Interviewer: The target is a bacterial GIY-YIG domain-containing protein.

Target sequence: MYWIHRIGTFFNDEPGNYILAKEVEAGSWEAVYIGHTASLQKQLVDPEKEACAKQNGATHVHVHSTPTGESRRAAEQIDLVAKWRPVCNE

Starting binder: QHMNFRPKSATFTVKDPKTGKDVEATVTALKAEDGDAPDQFLVDSNNPAVRAAAKRLGEKLLAELEAQ

Backbone model:
Amino acid sequence: MYWIHRIGTFFNDEPGNYILAKEVEAGSWEAVYIGHTASLQKQLVDPEKEACAKQNGATHVHVHSTPTGESRRAAEQIDLVAKWRPVCNE
Amino acid sequence: QHMNFRPKSATFTVKDPKTGKDVEATVTALKAEDGDAPDQFLVDSNNPAVRAAAKRLGEKLLAELEAQ
Repeated sequence: MYWIHRIGTFFNDEPGNYILAKEVEAGSWEAVYIGHTASLQKQLVDPEKEACAKQNGATHVHVHSTPTGESRRAAEQIDLVAKWRPVCNE
Repeated sequence: QHMNFRPKSATFTVKDPKTGKDVEATVTALKAEDGDAPDQFLVDSNNPAVRAAAKRLGEKLLAELEAQ
């Protein structure tokens, strides 16, 4: 289950997967960057990817907070990247 | 390459346990139209009581969307 929040929202310090995205029409979102993290509170620790996402108009983060291990989070990121091909995951 | 969703919203009130006052908020459930995209909830609030109530109501809205 994913939750949508504005970028800069406070999160509990939990692991999870995330999609930086922009709403292009009502109910229609473009994925700009997809990642996973051991800490959602620090979710955008890669300054280069954060800068790319902002330059490409990302306004919200779609978050799946989960106690799963890194291998499952990495697999989820791979699946989402393959599906949505976000510009900042090049 | 857009994630497309069918939305359903509800407004609700929750008592903030710290202040004892009612807080009004809106949650939107988003049912994914693509089978590989996860369903989602939208709530624009940092209040933990609001987020907890939004989760319960959002799951109900999502179930209603699935029943269409």

Designer: Every structure and binding outcome here is computed rather than measured.

Interviewer: Binder helix residue L62 rests against target M1. Would L62H hurt the binder's grip?

Designer: No, predicted binding holds steady. Histidine still touches M1, suggesting leucine is not essential. The start remains the running best.

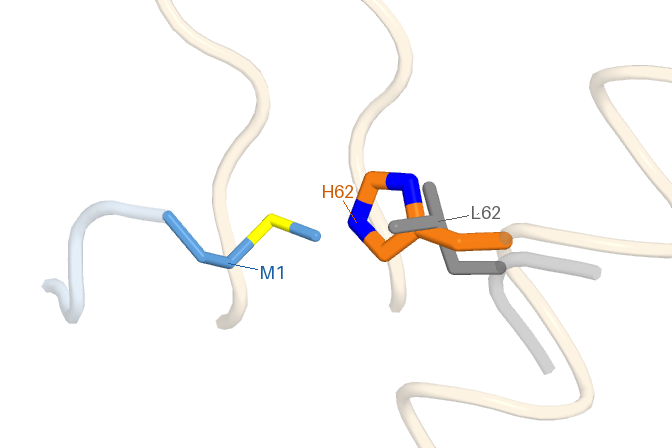
L62H beside target M1, with the old side chain gray, the new orange and target residues blue. Here and below, any dashes link polar atoms that lie close in one sampled model; only those that persist from model to model count as bonds in the text.

Interviewer: Binder H2 contacts target V24, S28 and E30, and F5 meets target G27 and W29. Binder D34 and D36 both touch target K83, D34 through a salt bridge. With H2N, F5W, D34S and D36P, which way would binding move?

Designer: Sharply downward, the prediction says. No reliable bound arrangement emerges, and no single edit can be blamed.

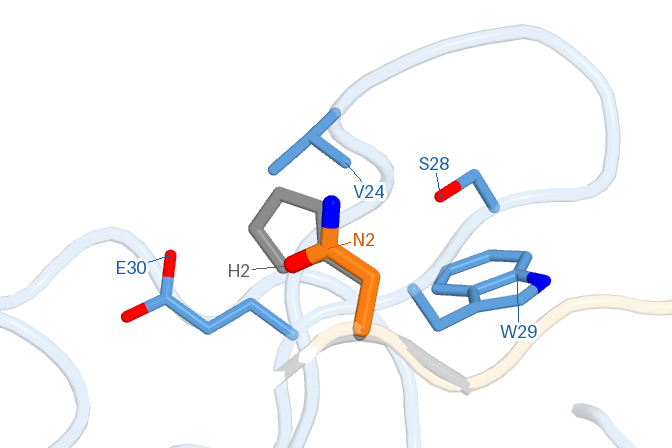
H2N with target V24, S28, W29 and E30.

Interviewer: Binder strand residue Q40 touches target Y2 and I4 and hydrogen-bonds to target H62. What is your estimate for Q40S?

Designer: Much stronger predicted binding, making this the running best. Serine keeps Y2 and I4 but leaves H62, and binder D34 loses its salt bridge. Perhaps a small side chain lets the strands fit together more comfortably.

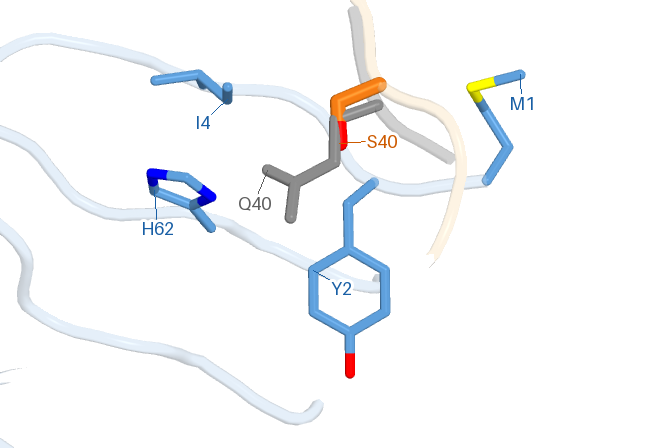
Q40S with target M1, Y2, I4 and H62.

Interviewer: Binder F41 lies against target M1 and W3, with backbone hydrogen bonds to target Y2 and I4. Could F41V weaken the interaction?

Designer: Unlikely; modelled binding stays similar. Valine, which suits strands, preserves those contacts, so the ring seems dispensable. The running best is unchanged.

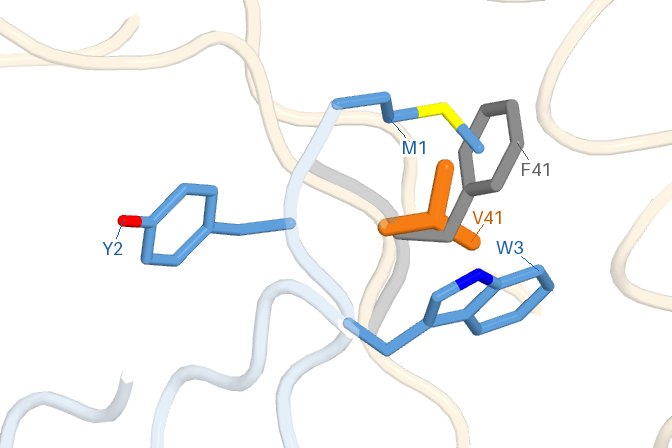
F41V with target M1, Y2 and W3.

Interviewer: Binder loop residue D36 now touches target K83 and W84. Is D36F favourable?

Designer: No, it is predicted to be unfavourable. Phenylalanine keeps K83 but loses W84. An acid may suit the positively charged lysine better.

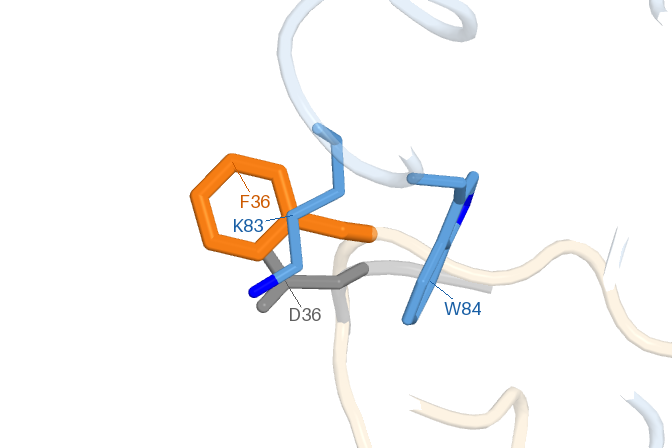
D36F with target K83 and W84.

Interviewer: Binder H2 touches target V24 and E30, and M3 nestles among target I19, W29, A31 and W84. Binder P38 meets target Y2, while V43 runs along target W3, I4 and H5. Would H2I, M3I, P38D and V43A hurt the grip?

Designer: Yes, predicted binding weakens greatly. The design has no dependable docked structure, so contacts cannot explain why.

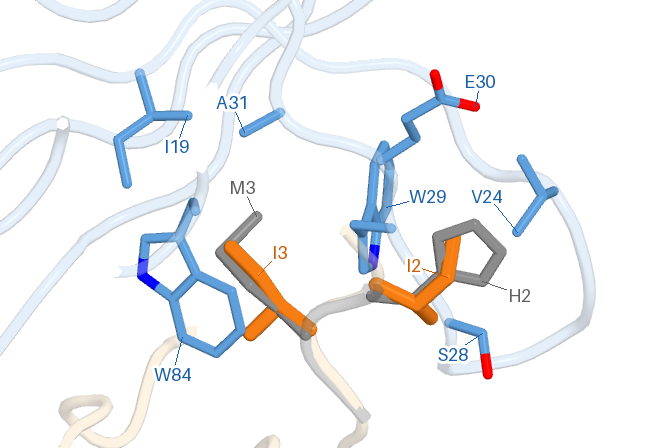
M3I and H2I with target I19, V24, S28, W29, E30, A31 and W84.

Interviewer: Binder strand residue L42 touches target I4. If the running best acquires L42M, where does binding go?

Designer: Probably nowhere; the prediction stays flat, and the edit is dropped. Methionine keeps I4 and also reaches target W29, so an added contact need not bring a gain.

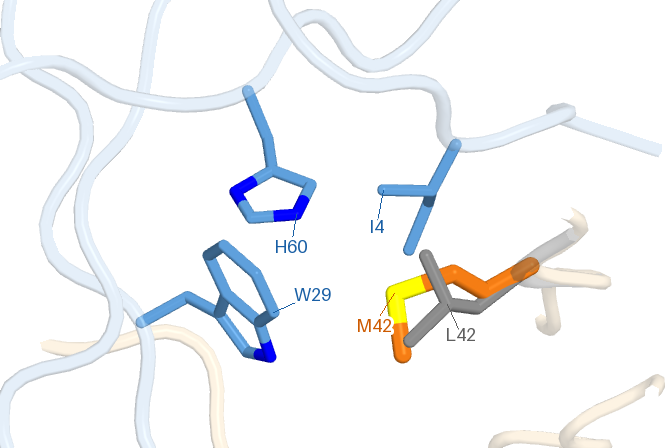
L42M with target I4, W29 and H60.

Interviewer: Binder S40 sits against target Y2 and I4. Does S40M strengthen, weaken or preserve binding?

Designer: Weakens it, by this prediction. Methionine reaches target H62, as glutamine does, and binder D39 loses its backbone hydrogen bond to target Y2. Both longer side chains trail serine, which suggests crowding.

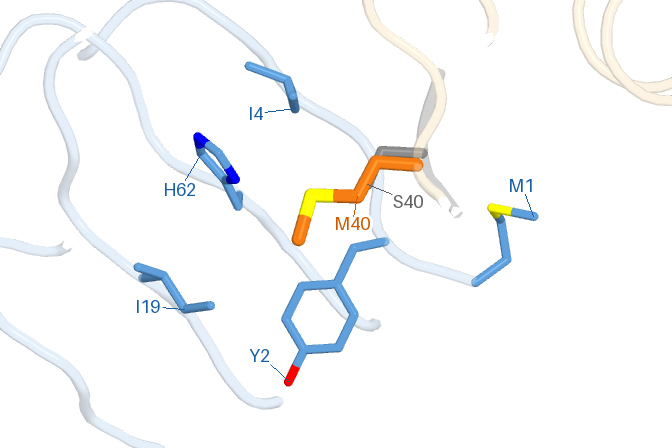
S40M with target M1, Y2, I4, I19 and H62.

Interviewer: Binder F5, in the first strand, leans on target W29 and shares a backbone hydrogen bond with target G27. Could F5I weaken the interaction?

Designer: Yes, the expected loss is large. No convincing complex forms in the model. Branched isoleucine may be a poor substitute for a flat ring against tryptophan.

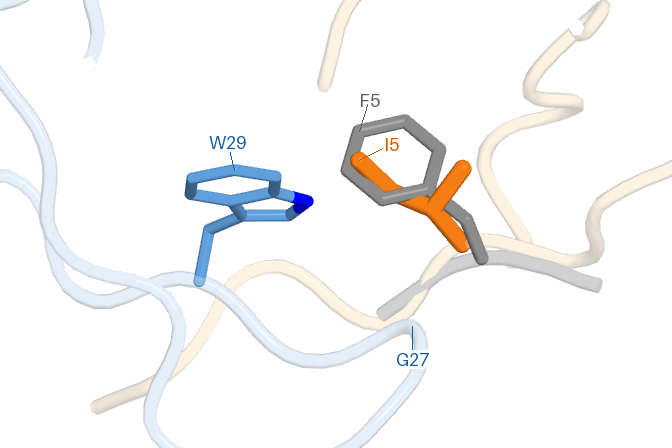
F5I with target G27 and W29.

Interviewer: Binder Q1 touches target W84. Binder F41 pairs with the target's first strand, where L42 meets target I4 and helix residue R51 meets target W3. Are Q1N, F41V, L42E and R51Y favourable together?

Designer: Yes, predicted binding improves, and all four enter the running best. Binder N1 keeps W84 and adds a hydrogen bond to target K83's backbone. Binder V41 and E42 retain their predecessors' contacts, while Y51 grazes target W3 and H5. Binder D34 regains its salt bridge, though V43 loses its backbone bonds. The new hydrogen bond may help, but no edit earns the credit alone.

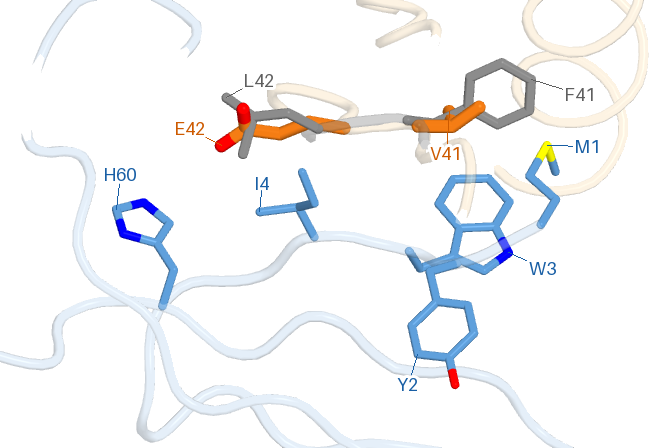
F41V and L42E with target M1, Y2, W3, I4 and H60.

Interviewer: Binder L30, in the second strand, only brushes target I4. Would L30R hurt the grip?

Designer: Yes, modelled binding weakens. Arginine also just skims I4, and binder V43 loses contact with target W3. A charge may sit poorly beside hydrophobic I4, though the contacts leave the cause unclear.

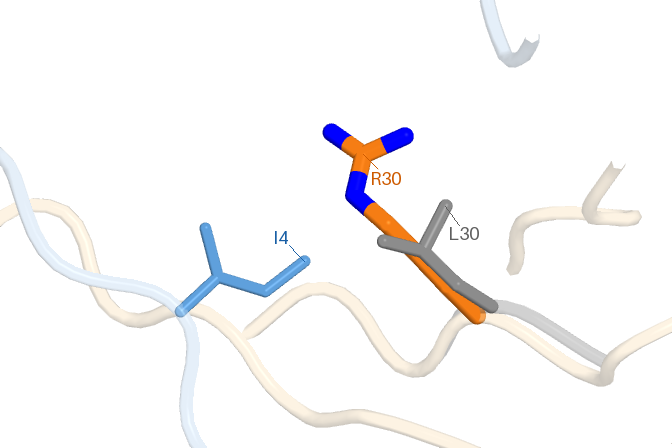
L30R with target I4.

Interviewer: Binder N1, H2 and M3 cover a patch including target V24, W29 and W84, while binder K8 has no lasting contact. Suppose we add N1Q, H2I, M3I and K8R: which way does binding move?

Designer: Far downward, as computed, with no trustworthy placement of the binder. H2I and M3I also appear in an earlier poor design, making them suspects, but neither is isolated.

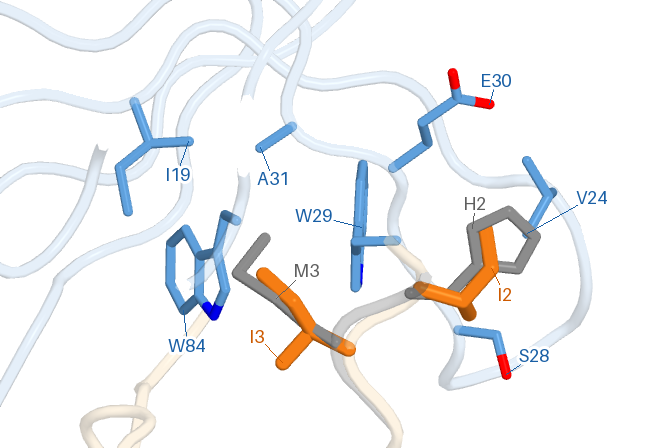
M3I and H2I with target I19, V24, S28, W29, E30, A31 and W84.

Interviewer: Binder N1 hydrogen-bonds to target K83's backbone and touches target W84. What is your estimate for N1V?

Designer: Much weaker binding, by this prediction. Valine still touches W84, but its side chain cannot hydrogen-bond, which probably explains the loss.

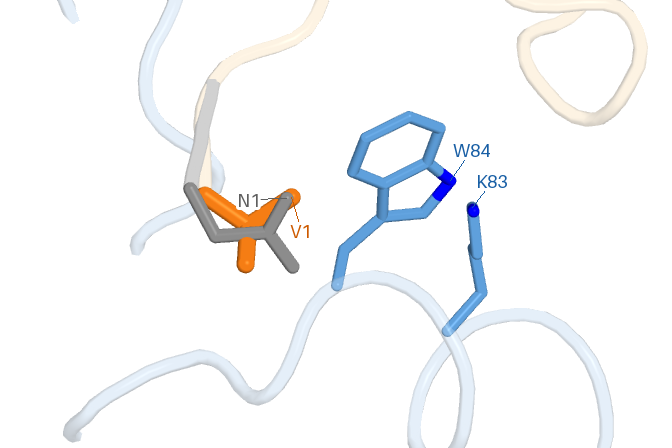
N1V with target K83 and W84.

Interviewer: Binder L62 still rests on target M1. Could L62I weaken the interaction?

Designer: Unlikely; expected binding is similar, and leucine stays. Isoleucine hardly reaches M1, again suggesting this contact matters little.

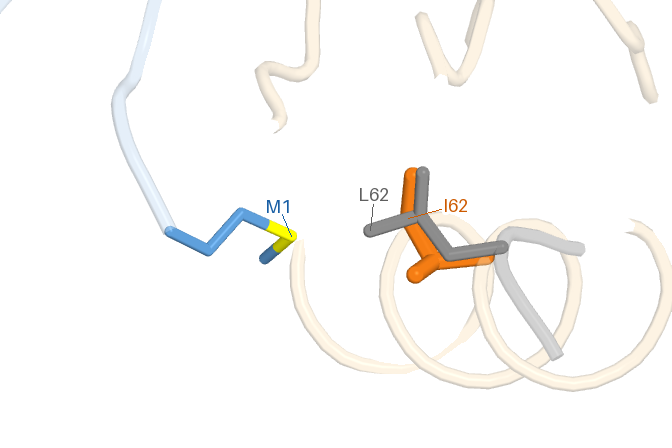
L62I with target M1.

Interviewer: Binder M3 fits among target I19, W29, A31 and W84, pairing backbones with W29. Is M3V favourable?

Designer: No, the prediction is strongly unfavourable. Valine keeps the backbone bond and W84 but loses the packing against I19, W29 and A31, and binder N1 loses its contacts too. Valine is probably too short to fill this hydrophobic pocket.

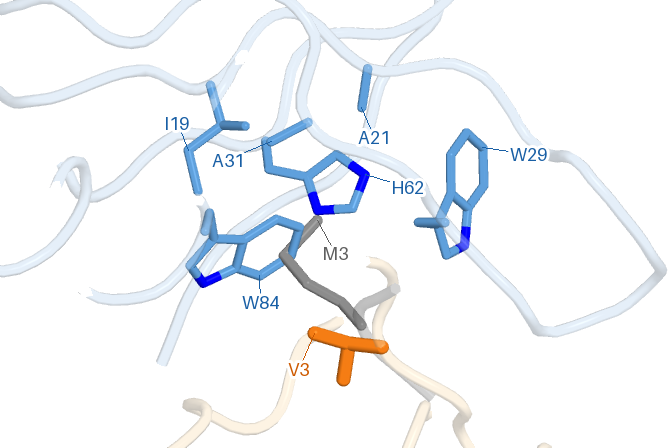
M3V with target I19, A21, W29, A31, H62 and W84.

Interviewer: Binder loop residue P38 touches target Y2 and I19. Would P38L hurt the grip?

Designer: No, predicted binding improves, giving a new running best. Leucine keeps Y2 and trades I19 for target W84. A flexible hydrophobic side chain spanning two aromatic residues may outweigh the loss of binder D36's salt bridge to target K83.

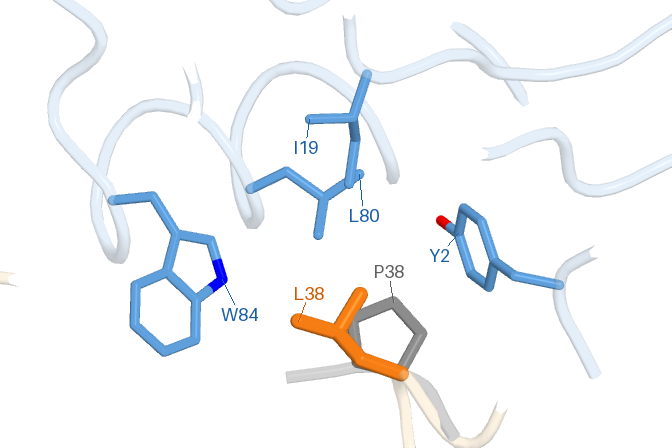
P38L with target Y2, I19, L80 and W84.

Interviewer: Which design is best overall?

Designer: The one carrying Q1N, P38L, Q40S, F41V, L42E and R51Y. It is predicted to bind far better than the start, with a confidently modelled interface.

Its sequence: NHMNFRPKSATFTVKDPKTGKDVEATVTALKAEDGDALDSVEVDSNNPAVYAAAKRLGEKLLAELEAQ

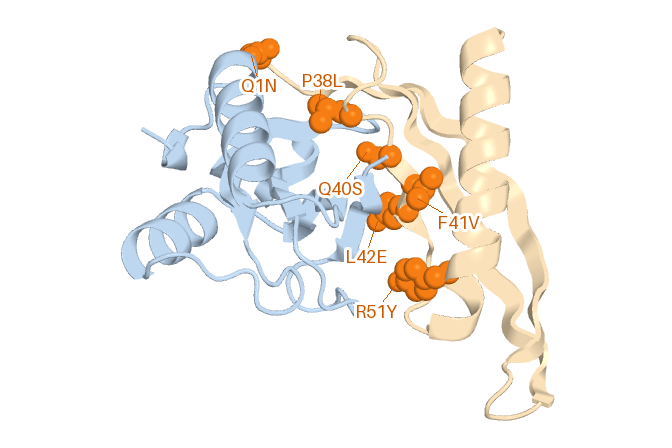
The final complex, with the target pale blue, the binder pale orange and side chains that differ from the start as orange spheres.

Interviewer: What does this target want from a binder?

Designer: The predictions favour backbone pairing in two places: binder M3 and F5 with target W29 and G27, and binder D39 and V41 with target Y2 and I4.

Among binder side chains, they favour a hydrogen-bonding asparagine at 1, a long hydrophobic methionine at 3, phenylalanine's ring at 5, leucine at 38 between target Y2 and W84, and a small residue at 40. Binder positions 41, 42 and 62 look tolerant.

They argue against valine at 1 or 3, isoleucine at 5, arginine at 30, phenylalanine at 36 and long side chains at 40, where reaching more of the target goes with weaker predicted binding.